Binder design against a Victivallales antibiotic biosynthesis monooxygenase

Target sequence: MFKLVVVVQTLPEKAEAFEEMVRPLIENSRREKGNISYDVLPDVLHQNTYLILETWENDKALEEHKATRHYLDFAESVNGYIAAPLVLYRVEPKKVSLF

Starting minibinder: DEAPLSNDPIFELEIIAGSDDESEPFDPDDPFDRRQYLRIIVFFAEEFIEENGLEDVDVLVEFLPGGRANIRFYR

Folding the sequences together gives this model.
């Protein structure tokens, strides 16, 4: 299980349209077998900035996600909405040595 | 100084910025990218503390080449 954070900076005039455009992405991603959670949140500290928060069971689940129509539709459209390239952060828990 | 702190960490998270084919590389010289990276580190460190009921832990962040960071938790 791991998490992804995608930082999205939209063009100012495209922020509301971006919010509408991502709704099918959110809804359909949550229906995927290997999806644990999928959220898109506005960053109240930065105008026109959104965080896509994703939790996946494993890398296979993420590979299957990237093959879906809802992912491909988003990937094909997103460049028309953004002011800067997307940046992805992967968050992976590691086992801990207690001693 | 080639070794970690003398204390044993009780947990470790890894964060990897800009590693996906669909992502642009993380730019450590871009103030926005740096700020967002630090916010993401803090958010997940705090979430992890809450999820595991950790109290009074010290958090050390080690930045590594290639947009990688290790978050270590110590008592």
């Amino acid at each position: 299980m791991f998490k992804l954070v995608v930082v999205v900076q939209t063009l100012p005039e495209k922020a509301e349209a971006f919010e509408e455009m991502v709704r099918p992405l959110i809804e359909n991603s949550r229906r995927e077998k290997g999806n644990i959670s999928y959220d898109v949140l506005p960053d109240v500290l930065h105008q026109n900035t959104y965080l896509i928060l994703e939790t996946w069971e494993n890398d296979k689940a993420l590979e299957e996600h990237k093959a879906t129509r809802h992912y491909l539709d988003f990937a094909e459209s997103v460049n028309g909405y953004i002011a800067a390239p997307l940046v992805l952060y992967r968050v992976e828990p590691k086992k801990v040595s207690l001693f | 100084d080639e070794a970690p702190l003398s204390n044993d960490p009780i947990f470790e998270l890894e964060i990897i910025a800009g590693s996906d084919d669909e992502s642009e590389p993380f730019d450590p010289d871009d103030p926005f990218d740096r700020r967002q990276y630090l916010r993401i580190i803090v958010f997940f460190a705090e979430e992890f503390i809450e999820e595991n009921g950790l109290e009074d832990v010290d958090v050390l962040v080690e930045f590594l080449p290639g947009g990688r960071a290790n978050i270590r938790f110590y008592r």

All structures and outcomes here are computed predictions, untested by experiment.

Step 1. Should the binder take Ile16→Glu and Asn70→Asp, its recognition of the target is predicted to stay about the same. Position 16, in the binder's first strand, hydrogen-bonds to target Arg90 through the backbone, which glutamate does just as isoleucine does. Position 70, in the third strand, makes no lasting contact either way. Binder Gln36 loses a hydrogen bond to target Asp43 at no evident cost. The starting design remains the running best.

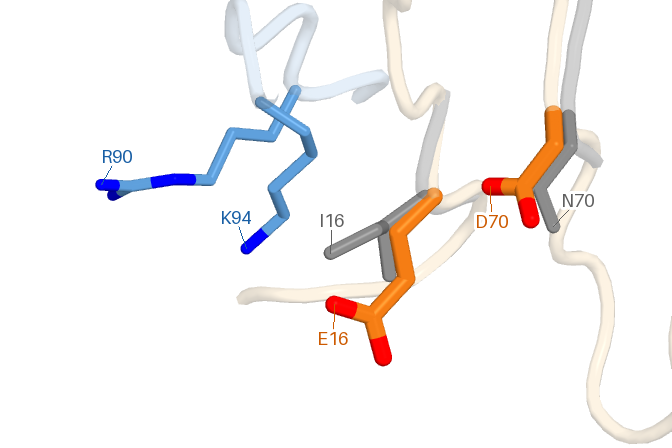
Ile16→Glu and Asn70→Asp with target Arg90 and Lys94, with old side chains in gray, new ones in orange and target residues in blue. Here and below, any dashes link polar atoms that lie close in one sampled model; the text counts only contacts that most of the models share.

Step 2. Introduced together, Arg39→Ala and Phe44→Gln lower the predicted affinity. Both sit in the binder's first helix. Arg39 forms a salt bridge with target Asp43, hydrogen-bonds to His46 and leans on Leu45, while Phe44 covers target Lys3, Val5 and Val91. The variant cannot be placed reliably. Removing the charge or putting a polar amide over the valines could each be responsible, and neither change is kept.

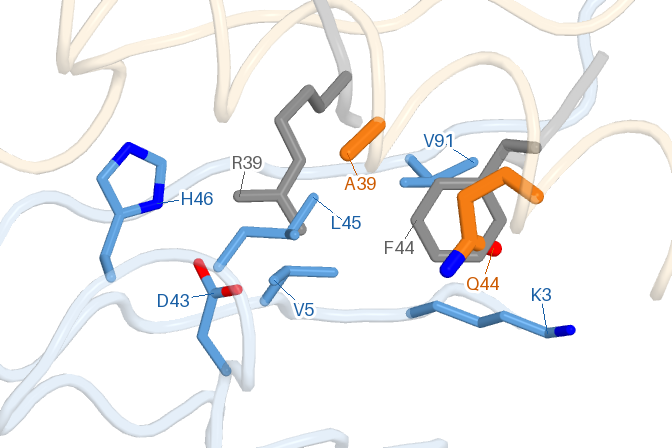
Phe44→Gln and Arg39→Ala with target Lys3, Val5, Asp43, Leu45, His46 and Val91.

Step 3. For Glu22→Ala with Arg39→Ile, the entry reads: likely looser than the running best. Again no dependable pose emerges. Binder loop residue Glu22 only grazes target Lys66 and Tyr71, so suspicion falls on position 39, where isoleucine offers target Asp43 no charge to pair with. Both changes are dropped.

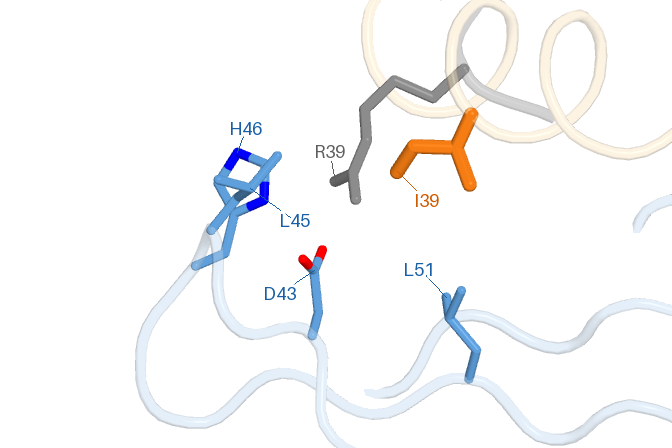
Arg39→Ile, laid onto the earlier design's pose, with target Asp43, Leu45, His46 and Leu51.

Step 4. The sequence containing Asp20→Met and Tyr37→Phe is predicted to bind more tightly. In the loop after the binder's first strand, position 20 gives up a salt bridge with target Lys66 and contact with Leu88, and settles against Tyr71, Phe74 and Leu86. A flexible, nonpolar methionine plausibly suits that hydrophobic patch. Helix position 37 rests on target Tyr89 with or without its hydroxyl. Binder Pro25 and Phe26 gain contact with target Val87, while Ser23 and Glu24 let go of target Leu88 and Pro85, respectively. The pair goes into the running best.

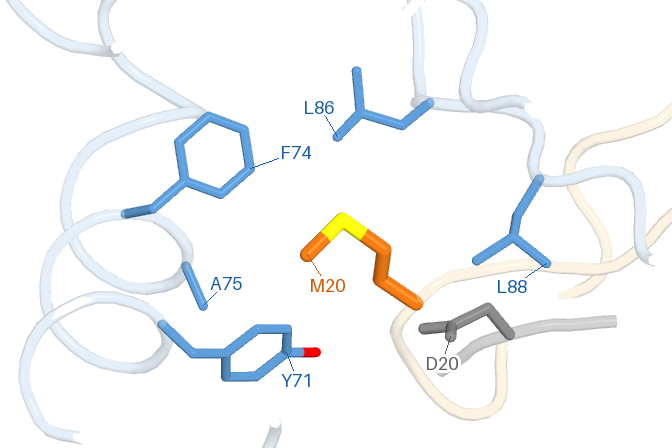
Asp20→Met, with the old binder laid onto the new pose, beside target Tyr71, Phe74, Ala75, Leu86 and Leu88.

Step 5. The binder bearing Leu13→Lys and Glu51→Tyr is expected to engage the target far less tightly than the running best does. Leu13, in the first strand, lies against target Pro93, and Glu51, in the helix, has no persistent partner. The variant has no trustworthy pose. A charge against the nonpolar proline ring is a plausible cause, though the tyrosine may contribute. Neither is retained.

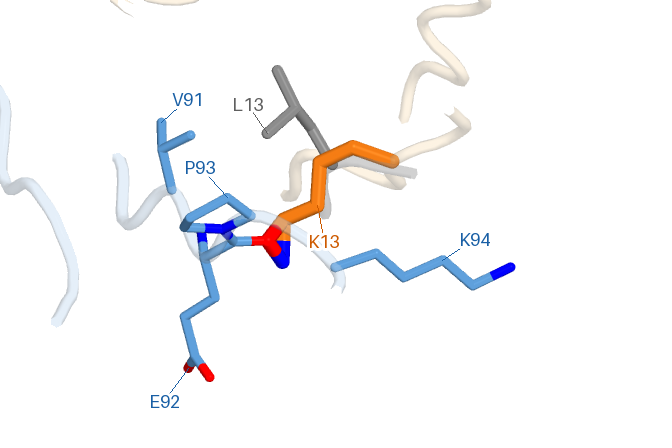
Leu13→Lys with target Val91, Glu92, Pro93 and Lys94.

Step 6. Should Leu13→Ile and Phe37→Met be made, predicted recognition continues essentially unaltered. Ile13 only brushes target Val91, Glu92 and Pro93, and Met37 takes over the contact with target Tyr89. Both positions seem to tolerate another hydrophobic shape, and 37 apparently needs no ring. The running best stands.

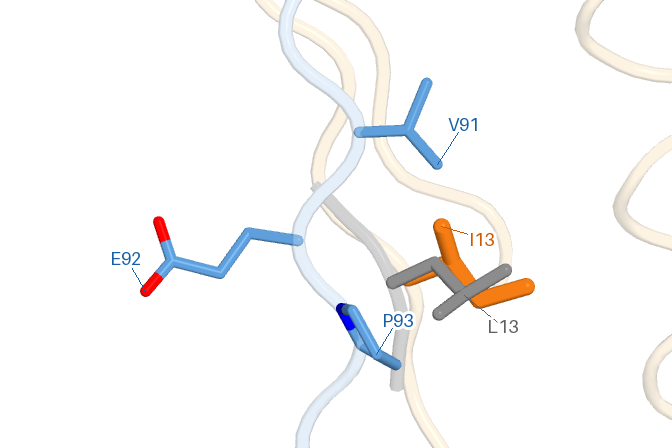
Leu13→Ile with target Val91, Glu92 and Pro93.

Step 7. Introduced into the binder, Phe26→Leu and Arg39→Met severely compromise the computed affinity. Loop residue Phe26 sits on target Val87 and Tyr89, and Arg39 bonds to target Asp43 and His46. The variant finds no convincing placement. Methionine is long but uncharged, so, as with alanine and isoleucine, the missing salt bridge is a likely factor. Losing the ring at 26 may add to it. Both are discarded.

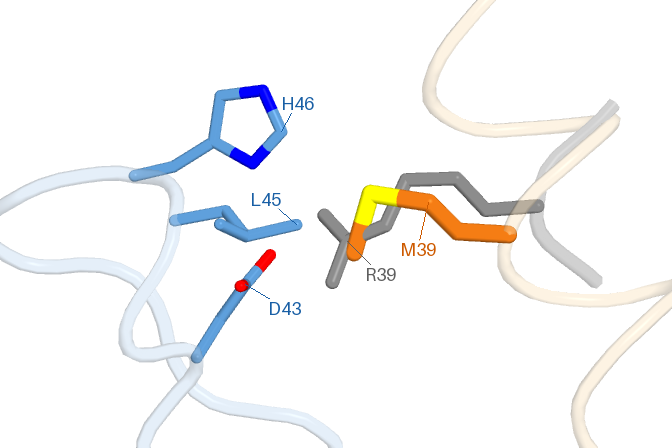
Arg39→Met with target Asp43, Leu45 and His46.

Step 8. For Ile15→Val with Gly18→Thr, the entry reads: likely tighter than the running best. Both lie in the binder's first strand. Val15 keeps contact with target Val91 but not Tyr89, and Thr18 retains the backbone bond to target Leu88. Threonine favors a strand more than glycine does and may steady this edge. Binder Met20 leaves target Tyr71 and Phe74 and gains a backbone bond to Leu86. Binder Glu12 gains a salt bridge with target Lys94, although Glu14 nears the like-charged target Glu92 and Phe11 slips off target Val96. Both changes are carried forward.

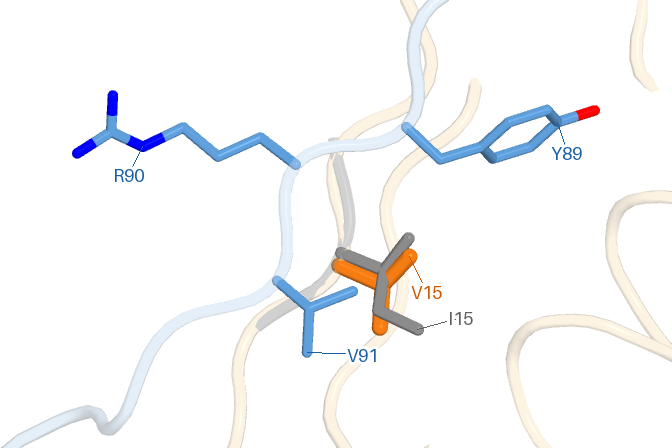
Ile15→Val with target Tyr89, Arg90 and Val91.

Step 9. The sequence containing Ile10→Val and Glu24→Arg is predicted to bind much more loosely. The pose shifts. At the start of the binder's strand, the light touch at position 10 moves from target Val96 to Ser97, Leu98 and Phe99. Loop position 24, which had been resting on target Pro85, now only skims Pro85 and Val87. Binder Glu12 loses target Lys94, while binder Phe43 gains target Leu53. The shift may explain the loss, but cannot be assigned to either change. The running best is unchanged.

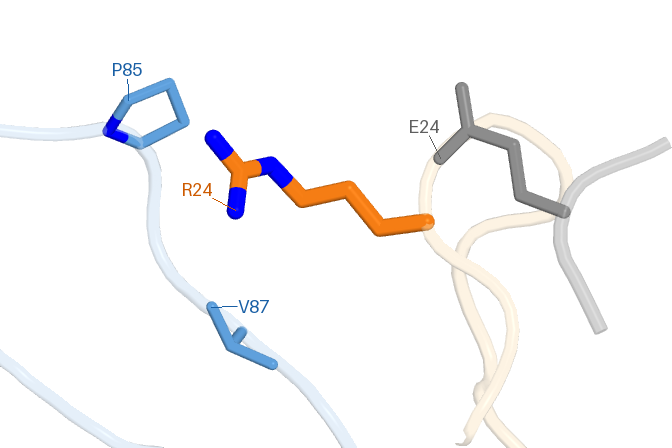
Glu24→Arg, with the old binder laid onto the new pose, beside target Pro85 and Val87.

Step 10. The binder bearing Asp8→Trp and Phe44→Ile is expected to engage the target more tightly than the running best does. Loop position 8 goes from grazing target Leu98 to having no stable contact. Ile44 keeps target Val91 but releases Lys3 and Val5. Binder Leu13, Val15 and Gln36 gain target Val91, Tyr89 and Val7, respectively, while binder Phe32 leaves target Val7 and His46. A smaller side chain at 44 that, unlike glutamine, stays nonpolar may let its neighbors seat better. Both changes join the running best.

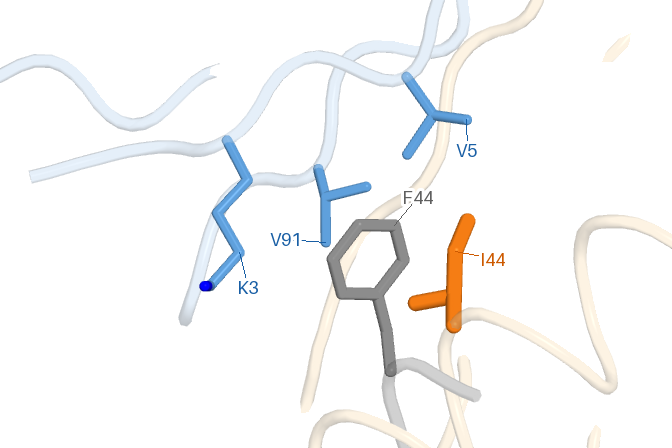
Phe44→Ile with target Lys3, Val5 and Val91.

Step 11. Should Phe11→Asp and Ile16→Thr be made, recognition is predicted to deteriorate sharply. No reliable pose remains. In the binder's strand, Phe11 has only slight contact with target Val96, and Ile16 bonds to target Arg90 through its backbone, so the contacts explain little. Since position 16 accepted glutamate, aspartate at 11 may be unsettling the strand itself. Neither is kept.

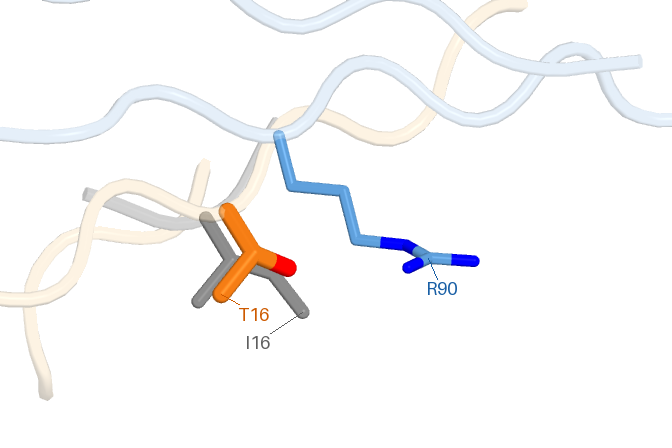
Ile16→Thr, laid onto the earlier design's pose, with target Arg90.

Step 12. Introduced together, Glu24→Arg and Glu47→Arg improve the predicted affinity. Arg24 lies on target Pro85 as the glutamate did, and helix position 47, previously without a steady partner, just reaches target Leu53. These contacts hardly account for the gain, though making a very acidic binder less negative might help. Arg24 also appeared in step 9, so its effect evidently depends on context, or Ile10→Val caused that loss. Both arginines are carried forward.

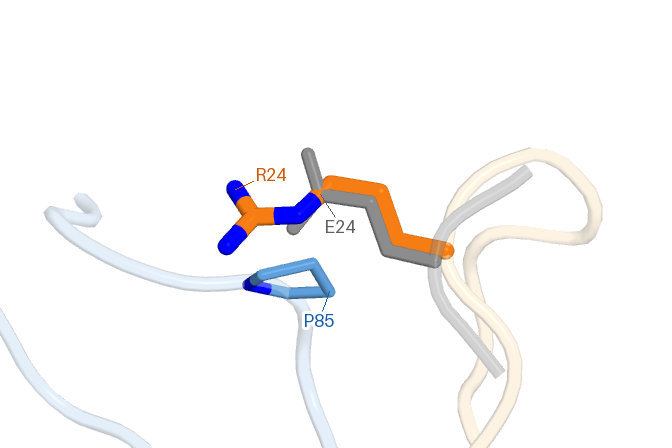
Glu24→Arg with target Pro85.

Step 13. For Arg35→Ala with Gly66→Asp, the entry reads: likely on par with the running best. Binder position 35, in the helix, and position 66, in a loop, have no lasting contact with the target before or after, which fits the neutral result. The running best stays.

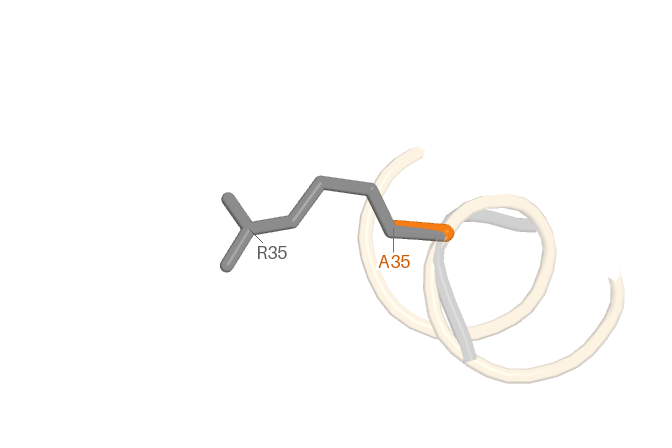
Arg35→Ala, with no target residue near enough to be drawn.

Step 14. The sequence containing Pro9→Asp and Thr18→Gly is predicted to bind far more loosely. Loop position 9 trades a faint touch on target Val96 for contact with Ser97. Gly18 keeps the backbone bond to target Leu88, but binder Met20 loses target Leu86 and Asp21 loses target Pro85. Binder Glu22 gains a salt bridge with target Lys66 and contact with Leu88, evidently not enough to compensate. The Met20 backbone bond arrived with Thr18 and leaves with it, suggesting that threonine organizes this loop, though losing the rigid proline may matter too. Both are dropped.

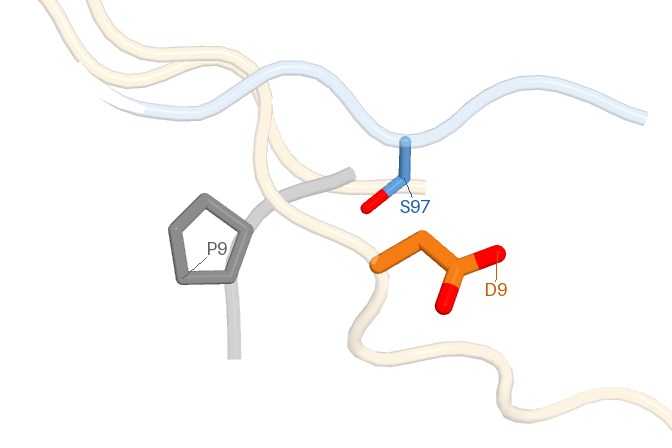
Pro9→Asp, with the old binder laid onto the new pose, beside target Ser97.

Step 15. The binder bearing Glu14→Asp and Asp21→Glu is expected to engage the target much less tightly than the running best does. Strand position 14 keeps its backbone bond to target Glu92 and its contact with Lys94, and even escapes the nearby like charge. Loop position 21 still meets target Pro85. The contacts do not explain the loss, although aspartate is generally a poorer strand former. Neither is retained.

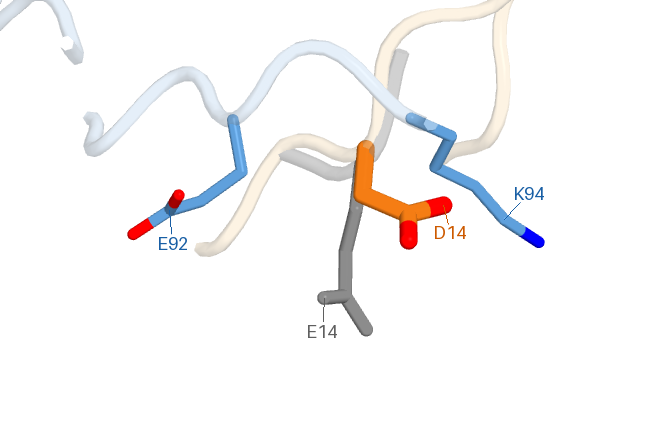
Glu14→Asp with target Glu92 and Lys94.

Step 16. Should Thr18→Met and Arg39→Lys be made, recognition is predicted to deteriorate. Met18 preserves the backbone bond to target Leu88. Lys39 preserves the salt bridge with target Asp43 and the contact with His46, adding a hydrogen bond to the latter. Unlike the uncharged replacements at 39, this variant holds a pose, which supports a role for positive charge. The loss may reflect the missing branched side chain at 18 or the missing guanidinium at 39. The running best stands.

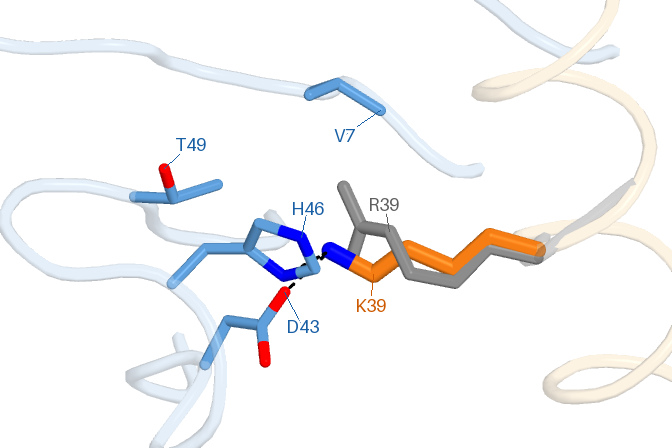
Arg39→Lys with target Val7, Asp43, His46 and Thr49.

Step 17. Introduced into the binder, Met20→Lys and Phe26→Trp weaken the predicted affinity. Lys20 keeps the backbone bond to target Leu86 and the contacts with Leu86 and Leu88, but brings a positive charge near target Lys66. Trp26 only grazes target Val87 and Tyr89, whereas phenylalanine sat against Val87. Repulsion and a poorer ring fit could both contribute, despite a regained salt bridge between binder Glu12 and target Lys94. Both changes are discarded.

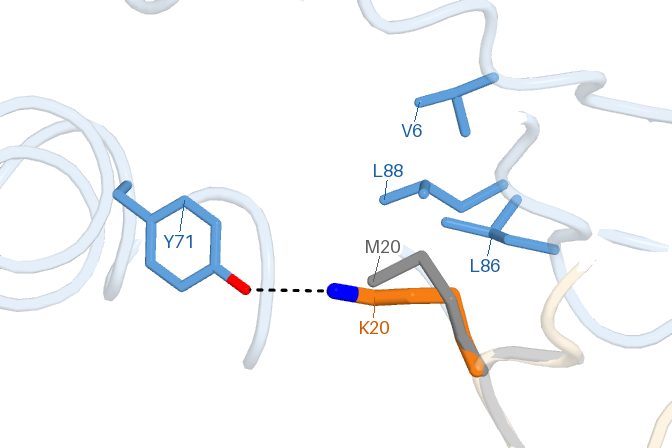
Met20→Lys with target Val6, Tyr71, Leu86 and Leu88.

The best design overall comes from step 12 and carries Asp8→Trp, Ile15→Val, Gly18→Thr, Asp20→Met, Glu24→Arg, Tyr37→Phe, Phe44→Ile and Glu47→Arg. It is predicted to bind far better than the start, with a confidently modelled interface. In this model, binder Trp8 does reach target Leu98 and Phe99, and binder Glu51 forms a salt bridge with target Lys3.

Final sequence: DEAPLSNWPIFELEVIATSMDESRPFDPDDPFDRRQFLRIIVFIAERFIEENGLEDVDVLVEFLPGGRANIRFYR

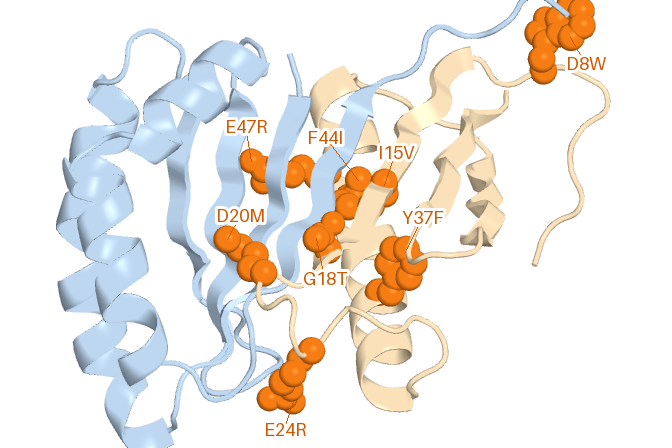
The whole final complex, with the target in pale blue, the binder in pale orange and side chains that differ from the start as orange spheres.

Because the changes came in pairs, the preferences at single positions are inferences. The predictions favor a binder strand running along the target's edge, with backbone bonds from binder positions 12, 14, 16, 18 and 20 to target Lys94, Glu92, Arg90, Leu88 and Leu86, respectively. They favor hydrophobic side chains at 13 and 15 against target Pro93, Val91 and Tyr89, threonine at 18, methionine at 20 between the target's leucines, and phenylalanine at 26 on target Val87.

From the binder's helix, they favor nonpolar residues at 37, 40, 43 and 44 over target Tyr89, Val7, Leu51, Leu53 and Val91, and arginine at 39 facing target Asp43 and His46. Arginines at 24 and 47 are favored as a pair, while 35, 66 and 70 appear tolerant. The predictions argue against an uncharged residue at 39, lysine at 13 or 20, glutamine at 44, glycine at 18, and aspartate at strand positions 11 and 14.